Varying a nanobody against a SocA family protein

The nanobody covers a mostly helical surface on a SocA family protein from Negativicutes, where a patch of nonpolar side chains lies among acidic and other polar residues. All structures and effects described here come from computation, and none has been measured in an experiment.

Target sequence: MKARDVALFFLLKDTDNTVFTQNLVNKNDRTFYDGNARLNKFLHLAQNIYLAKYGELLYDDDLLAYDNGGVVQEVQKGYGFLLHNKQKLSSSICITEQAKSFLNVFYDVFKNASLDELIQLSHEDESWVDKHKYGTDLKLIKMDTAKYAEQYKKQYSDILQVMDGLGA

Starting nanobody: QVQLVESGGGLVQAGGSLRLSCAASGFTFFDYSFGWYRQAPGKQRELVAAILYVGIGVYADFVEGRFTISRGNAKNTVYLQMNSLSVEDTAVYYCATKNRYSLGPGGDYWGQGTQVTVSS

Structure prediction before any mutation:
Amino acid sequence: MKARDVALFFLLKDTDNTVFTQNLVNKNDRTFYDGNARLNKFLHLAQNIYLAKYGELLYDDDLLAYDNGGVVQEVQKGYGFLLHNKQKLSSSICITEQAKSFLNVFYDVFKNASLDELIQLSHEDESWVDKHKYGTDLKLIKMDTAKYAEQYKKQYSDILQVMDGLGA
Amino acid sequence: QVQLVESGGGLVQAGGSLRLSCAASGFTFFDYSFGWYRQAPGKQRELVAAILYVGIGVYADFVEGRFTISRGNAKNTVYLQMNSLSVEDTAVYYCATKNRYSLGPGGDYWGQGTQVTVSS
């Protein structure tokens, strides 16, 4: 699957545009749209937790090791376009039924998370820790997410239990 | 040794409120996620609410905004504020905890449970 389609799925779940906004925030000496950061943290965590649950990647796009966690470049650069055109693009989304079921529950878990909580979770990812150096976002450093599947089973076991309790 | 002690259950009329407490001891409170589960007679135990170690609160759909989970780090206690209670909320409520790194199904440790009974 494409990360763009997963991103559009999340944007469409947010019918009132309250989770993914265009409010500006400052974190780690960077200013950005809160909703763009949140969407990329959703993509980062969804990839890792899906890998822990199913033994396979949710999407084939690279996560890049940015100062504020993992980023999918196409989604980060295209945030405004995707947000404003999500309804028009909805018919083009290609997501498996297993992924849709997973993403519905994932959204319910994380929709009320603060940006600080999402960044904290993203910074505890060893695939980010092993690659990241502060101030190097423009170097587009790729995270090796697939390598950490066994670690993610342990790291996200509490989240997986909560998701199972919600019907995932 | 880890201990979880629930309190705050009892009998309440429909529309009323209760606050459950889960006092935790014997471990590093910050490394654990907590969950409130309930079991009515003849039914399987089900998740009501959880609070992840980072502070994210999560709720089952049937909660419908009526309950709030929180944690008081200074008292090593997890709370469940339950408002607008109905007869369907009648159950034994269990606190459970899980280390964020432990594998396996269910909680690592469970309390003994506290009865909540909602009368019409």

Residues are numbered sequentially along each chain, without an antibody numbering scheme. At the start, the binder's CDR2 loop covers much of the nonpolar patch, including target Val109, Phe110, Leu121, Ile159 and Val162. CDR1 meets target Asp158, while CDR3 runs along the target from Lys153 to Gln161 and also reaches Glu124. Each variant is made from the working design, the best one so far, and is compared with it.

1. What does S33T, in CDR1, do to the starting design? The variant is predicted to bind better and becomes the working design. Binder Ser33 rests against target Asp158 and forms a hydrogen bond with it, and Thr33 does the same. The contacts do not explain the gain, although threonine's extra methyl group may help hold the hydroxyl in position.

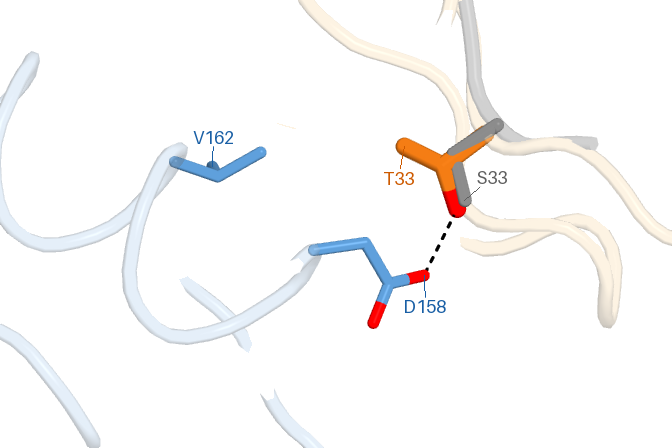
S33T is shown with target Asp158 and Val162, the old side chain in gray, the new one in orange and the target's residues in blue. Here and below, any dashes link polar atoms that lie close in one sampled model; the text follows the consensus of the predictions, so the two can differ.

2. How does the design fare with Y53L in CDR2 and R100H in CDR3? By the model, it is far less likely to bind. Binder Tyr53 gives target Glu124 a hydrogen bond and lies against Leu121, while binder Arg100 forms a salt bridge with the same glutamate. Their replacements make none of these contacts: Leu53 meets target Asp158, and His100 meets Lys154, Ser157 and Asp158. Binder Thr33 also loses its hydrogen bond. Leaving Glu124 without either partner is a plausible cause, but the two changes cannot be judged separately.

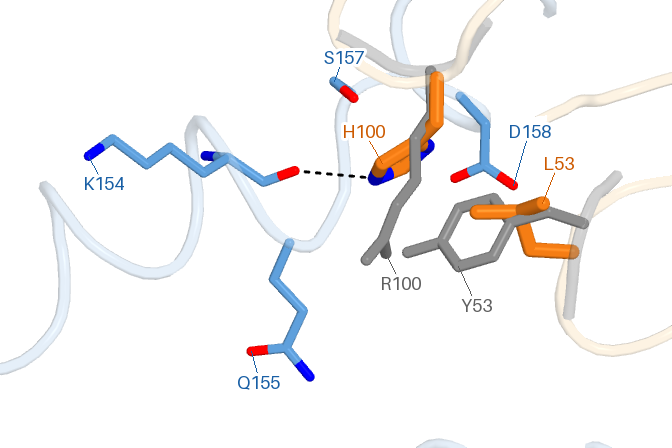
Y53L and R100H appear with target Lys154, Gln155, Ser157 and Asp158, the old binder laid onto the new pose.

3. What follows from I56V, which shortens a CDR2 side chain by one carbon? The predicted effect is neutral, and Ile56 stays. The isoleucine touches target Phe110, Ala113 and Glu117, whereas valine reaches only Ala113. Binder Val54 picks up a contact with Glu117, which may offset the loss.

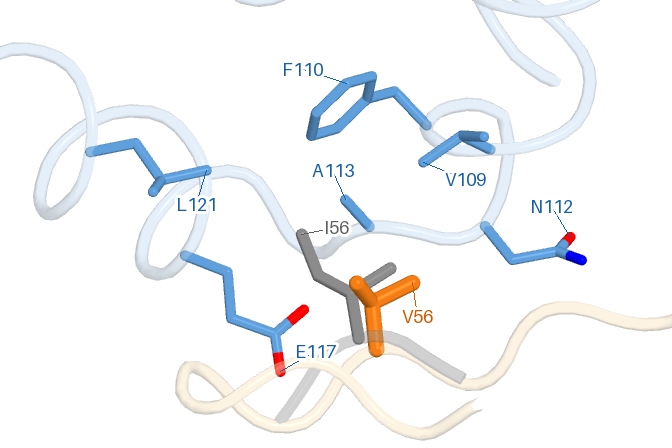
I56V is drawn among target residues including Phe110, Ala113 and Glu117.

4. Does G107P, in CDR3, alter the prediction? The predicted effect is positive, and the change is carried forward. Binder Gly107 only grazes target Gln161, but the proline ring sits against it. The backbone of binder Arg100 also gains a hydrogen bond to target Ser157. Proline restricts backbone motion, so it may steady the loop as well as add contact surface.

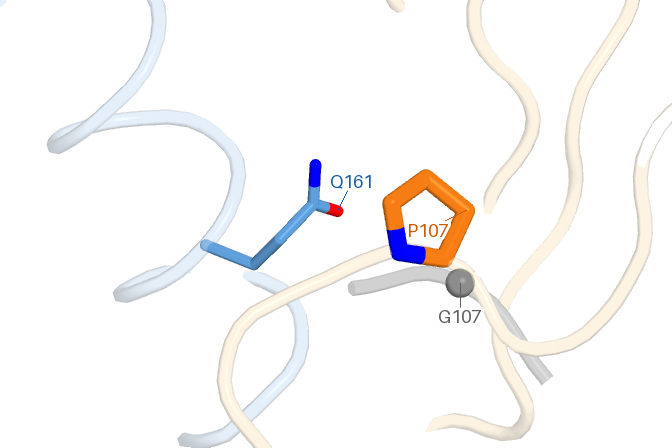
G107P is shown beside target Gln161.

5. What happens with A50P, in CDR2? This variant is predicted to bind far worse. Both alanine and proline touch target Val162, but the binder's framework loses contacts: Tyr37 no longer bonds to target Gln161, and Leu47 leaves target Gly165 and Leu166. A new contact between binder Arg100 and target Asp158 does not make up the difference. Proline lacks a backbone NH and may distort the strand that positions this face of the nanobody.

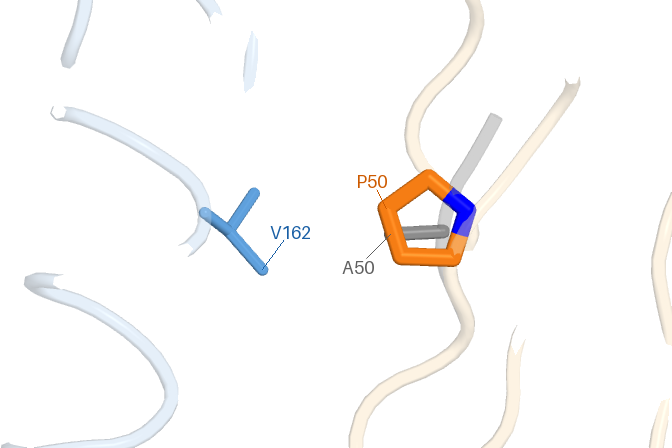
A50P is drawn with target Val162.

6. How does the CDR2 change G57A compare? Predicted binding is about the same, so Gly57 remains. The glycine lies at the fringe of target Val109 and Asn112, and with alanine the backbone forms a hydrogen bond to Asn112. Elsewhere, binder Tyr101 loses contact with target Gln155, and the two effects may cancel.

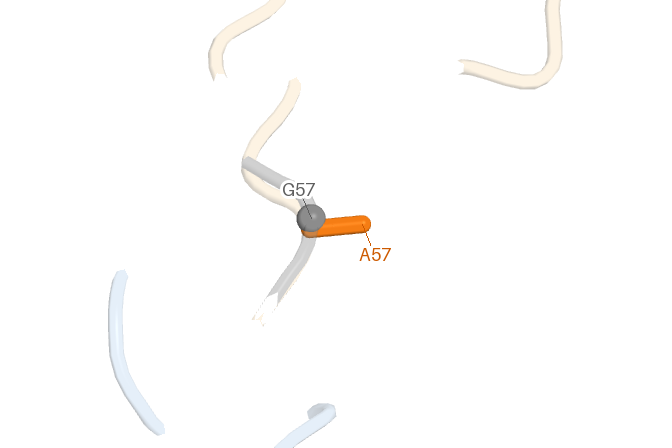
G57A is shown with no target residue near enough to draw.

7. What is the effect of pairing Y59D in the framework with R100F in CDR3? The pair is less likely to bind, by the model. Binder position 59 hardly reaches target Leu166 with either residue. Phe100, being uncharged, cannot keep arginine's salt bridge to target Glu124, and the backbone bond to Ser157 goes too. Binder Val58 also parts from target Val162, and binder Tyr101 from target Lys154 and Gln155. The lost charge pair is a likely contributor, though Y59D may share responsibility.

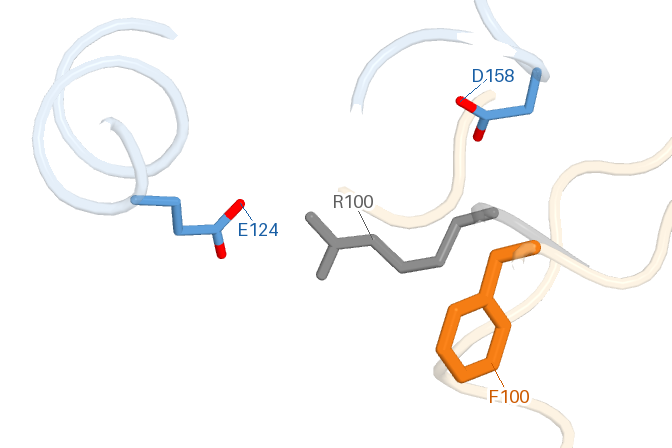
R100F appears with target Glu124 and Asp158.

8. What does V54M do in CDR2? It leaves predicted binding essentially unchanged and is not kept. Binder Val54 lies against target Gln120 and Leu121, and methionine keeps Leu121 while trading Gln120 for Glu117. The position seems to accept either nonpolar side chain.

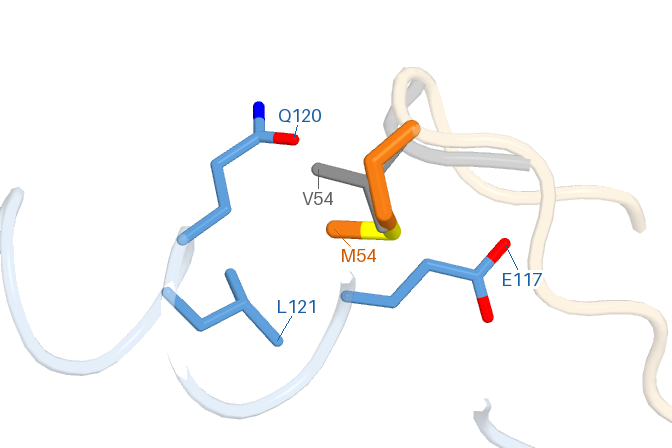
V54M is shown with target Glu117, Gln120 and Leu121.

9. How do G55R in CDR2 and L103T in CDR3 work out together? Their predicted effect is negative. Binder Arg55, like the glycine, only skims target Glu117 and forms no salt bridge. Binder Thr103 keeps leucine's contact with target Lys154, while binder Val54 loses target Gln120. These small shifts explain little. The loop may need glycine's flexibility, or leucine may cover the lysine's hydrocarbon stem better.

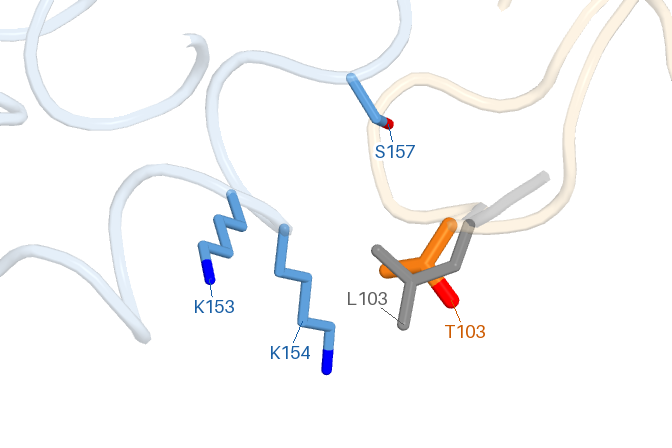
L103T is drawn beside target Lys153, Lys154 and Ser157.

10. What comes of V58L in CDR2 with N99H in CDR3? The model makes this variant far less likely to bind. Binder Leu58 touches target Val109, Val162 and Leu166, just as valine does, and binder position 99 stays at the margin of target Ser157 and Asp158. The contacts therefore do not account for the drop. Crowding by the larger leucine is possible, but so is an effect of histidine on CDR3.

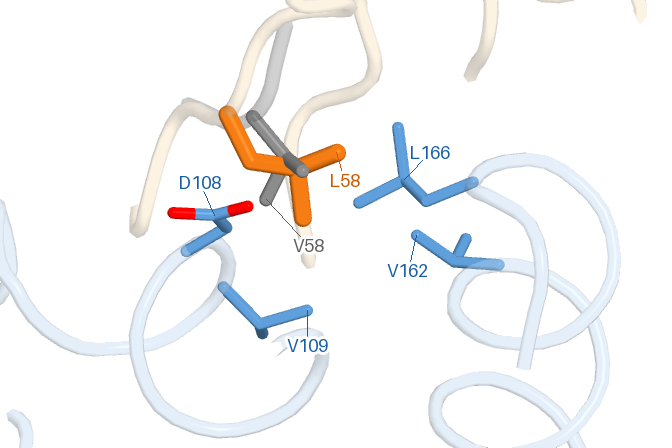
V58L appears with target Asp108, Val109, Val162 and Leu166.

11. How does I56K, in CDR2, affect the design? Predicted binding is far worse. Lysine gives up isoleucine's contacts with target Phe110, Ala113 and Glu117 and finds no lasting partner. The backbone of binder Gly55 gains a bond to Glu117, but binder Tyr53 loses target Glu124 and binder Val54 loses target Gln120. Since valine is tolerated, the likely problem is a charge in a largely nonpolar site, even with a glutamate nearby.

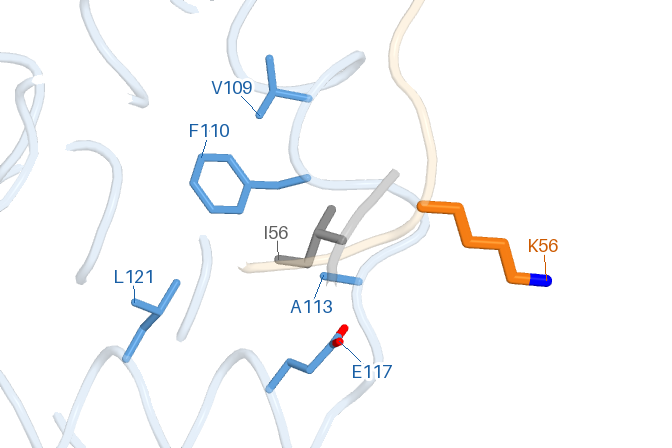
I56K is shown with target Val109, Phe110, Ala113, Glu117 and Leu121.

12. What results from L52Q in CDR2 plus S102T in CDR3? The predicted effect is strongly negative. In the working design, binder Leu52 rests on target Ile159, and the backbone of binder Ser102 bonds to target Ser157. The variant cannot be placed reliably on the target, so its contacts are unknown. Burying a polar amide against Ile159 could be costly, but neither change is tested alone.

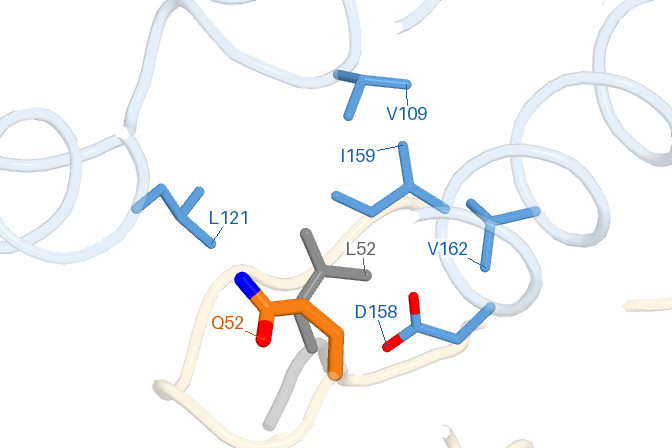
L52Q is drawn among target residues including Leu121, Ile159 and Val162.

13. Where do V58A in CDR2 and N99D in CDR3 leave the design? It is about as likely to bind as before, by the model, and the pair is not adopted. Binder Ala58 keeps target Val109 but loses valine's contacts with Val162 and Leu166. Binder Leu47 now reaches Val162, perhaps compensating. Binder Asp99, like the asparagine, has little contact with the target.

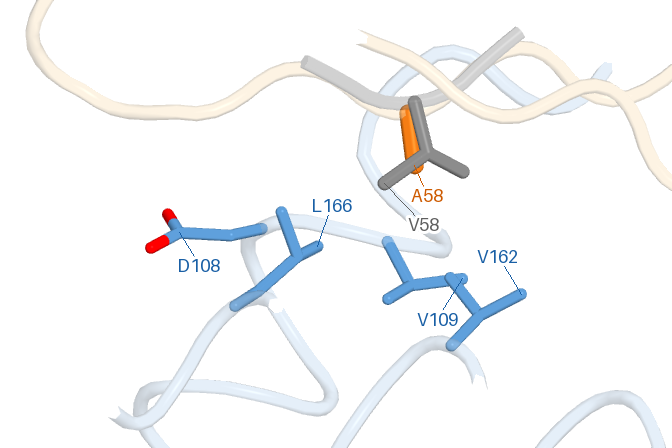
V58A is shown with target Asp108, Val109, Val162 and Leu166.

14. What does the model make of T33K, in CDR1? The variant is predicted to bind far worse. Binder Thr33 fits against target Asp158 and bonds to it, whereas no dependable arrangement of the complex emerges with lysine. Opposite charges can attract, but serine and threonine are both short, and lysine may simply be too long for the space.

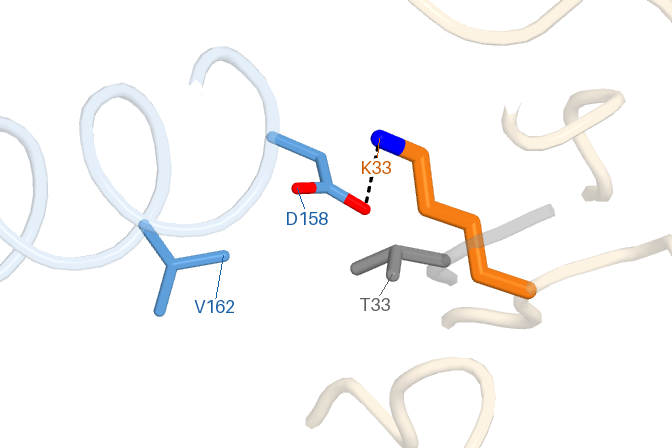
T33K appears beside target Asp158 and Val162.

15. Do Y59F in the framework and G106T in CDR3 make a difference? Their predicted effect is neutral, and neither is kept. Before and after, binder position 59 only brushes target Leu166, and binder position 106 does likewise with target Gln161. This fits two positions at the edge of the interface.

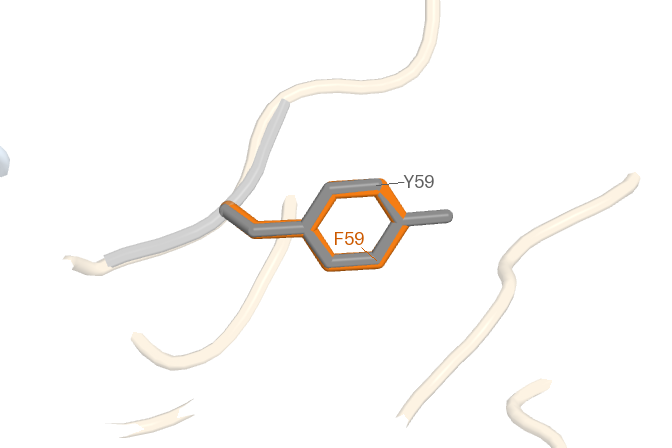
Y59F is drawn alone, with no target residue close enough to include.

16. What happens when V58A in CDR2 comes with N99Y in CDR3? This variant is more likely to bind, by the model, and both changes enter the working design. Binder Ala58 again keeps only target Val109, while binder Leu47 gains target Val162. The variant differs from that of question 13 only at position 99, so tyrosine is favored over aspartate there. The contacts do not show why, since Tyr99 scarcely meets target Ser157 and Asp158. It may support the loop's shape, and it avoids placing a negative charge near Asp158.

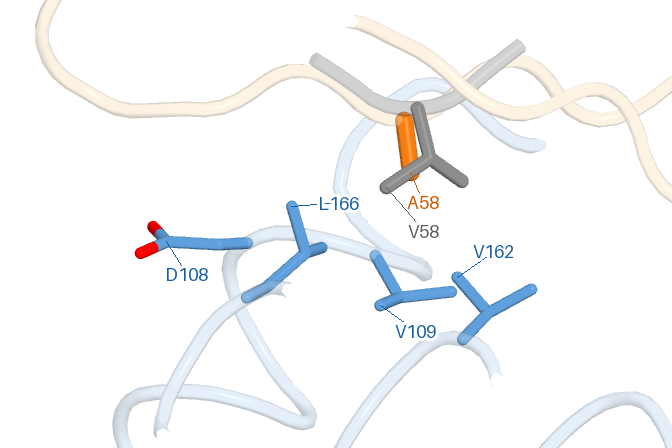
V58A is drawn among target Asp108, Val109, Val162 and Leu166.

17. How does I56W, in CDR2, compare? Predicted binding is about level, so Ile56 stays. Tryptophan retains the contacts with target Phe110, Ala113 and Glu117, adds Asn112 and Leu121, and forms a hydrogen bond to the backbone of Val109. Binder Val54 exchanges target Gln120 for Glu117. The site appears to have room for a large ring, but the wider contact brings no predicted advantage.

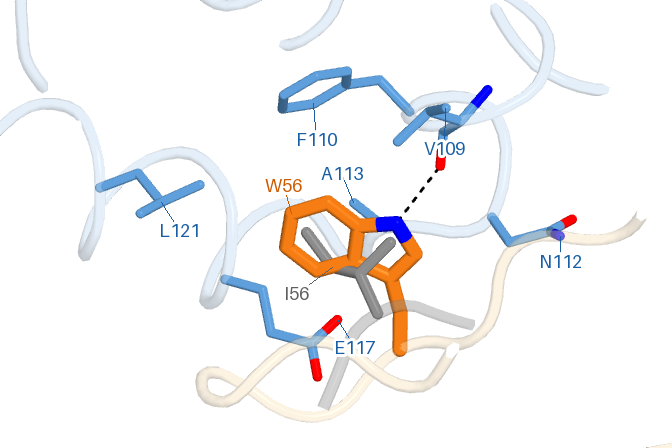
I56W appears with target Val109, Phe110, Asn112, Ala113, Glu117 and Leu121.

The best design overall is the variant from question 16, which carries S33T, V58A, N99Y and G107P. It is predicted to bind far better than the start, and its interface is modelled with confidence.

Final nanobody: QVQLVESGGGLVQAGGSLRLSCAASGFTFFDYTFGWYRQAPGKQRELVAAILYVGIGAYADFVEGRFTISRGNAKNTVYLQMNSLSVEDTAVYYCATKYRYSLGPGPDYWGQGTQVTVSS

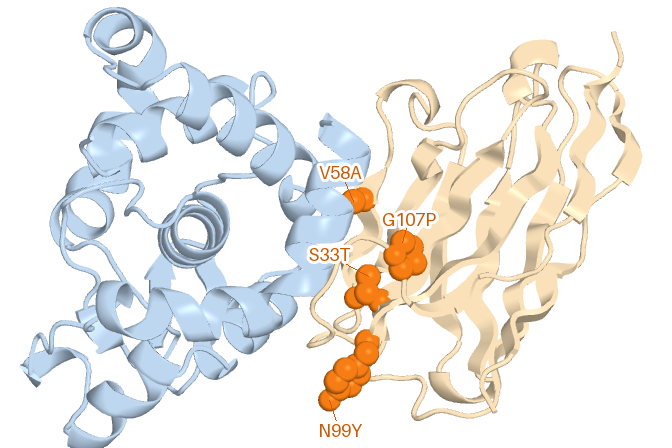
The whole final complex is shown with the target in pale blue, the binder in pale orange and the side chains that differ from the start as orange spheres.

Against this target, the predictions favor a nonpolar center. Binder Leu47 and Ala50 cover target Val162, Leu52 meets target Ile159, and Val54 meets target Leu121. Binder position 56, beside target Phe110 and Ala113, accepts hydrophobic side chains from valine to tryptophan. Position 58, against target Val109, does well with valine or alanine, and best as alanine paired with binder Tyr99.

Around that center, they favor well-fitted polar partners: threonine at binder position 33 for target Asp158, and binder Tyr53 and Arg100 for target Glu124. Target Gln161 takes a hydrogen bond from binder Tyr37 and lies against the ring of binder Pro107.

The clearest things to avoid in the binder are lysine at 33 or 56 and proline at 50. Replacing Tyr53 or Arg100 also looks unfavorable, as do L52Q with S102T, V58L with N99H, and G55R with L103T, although that evidence comes only from paired changes.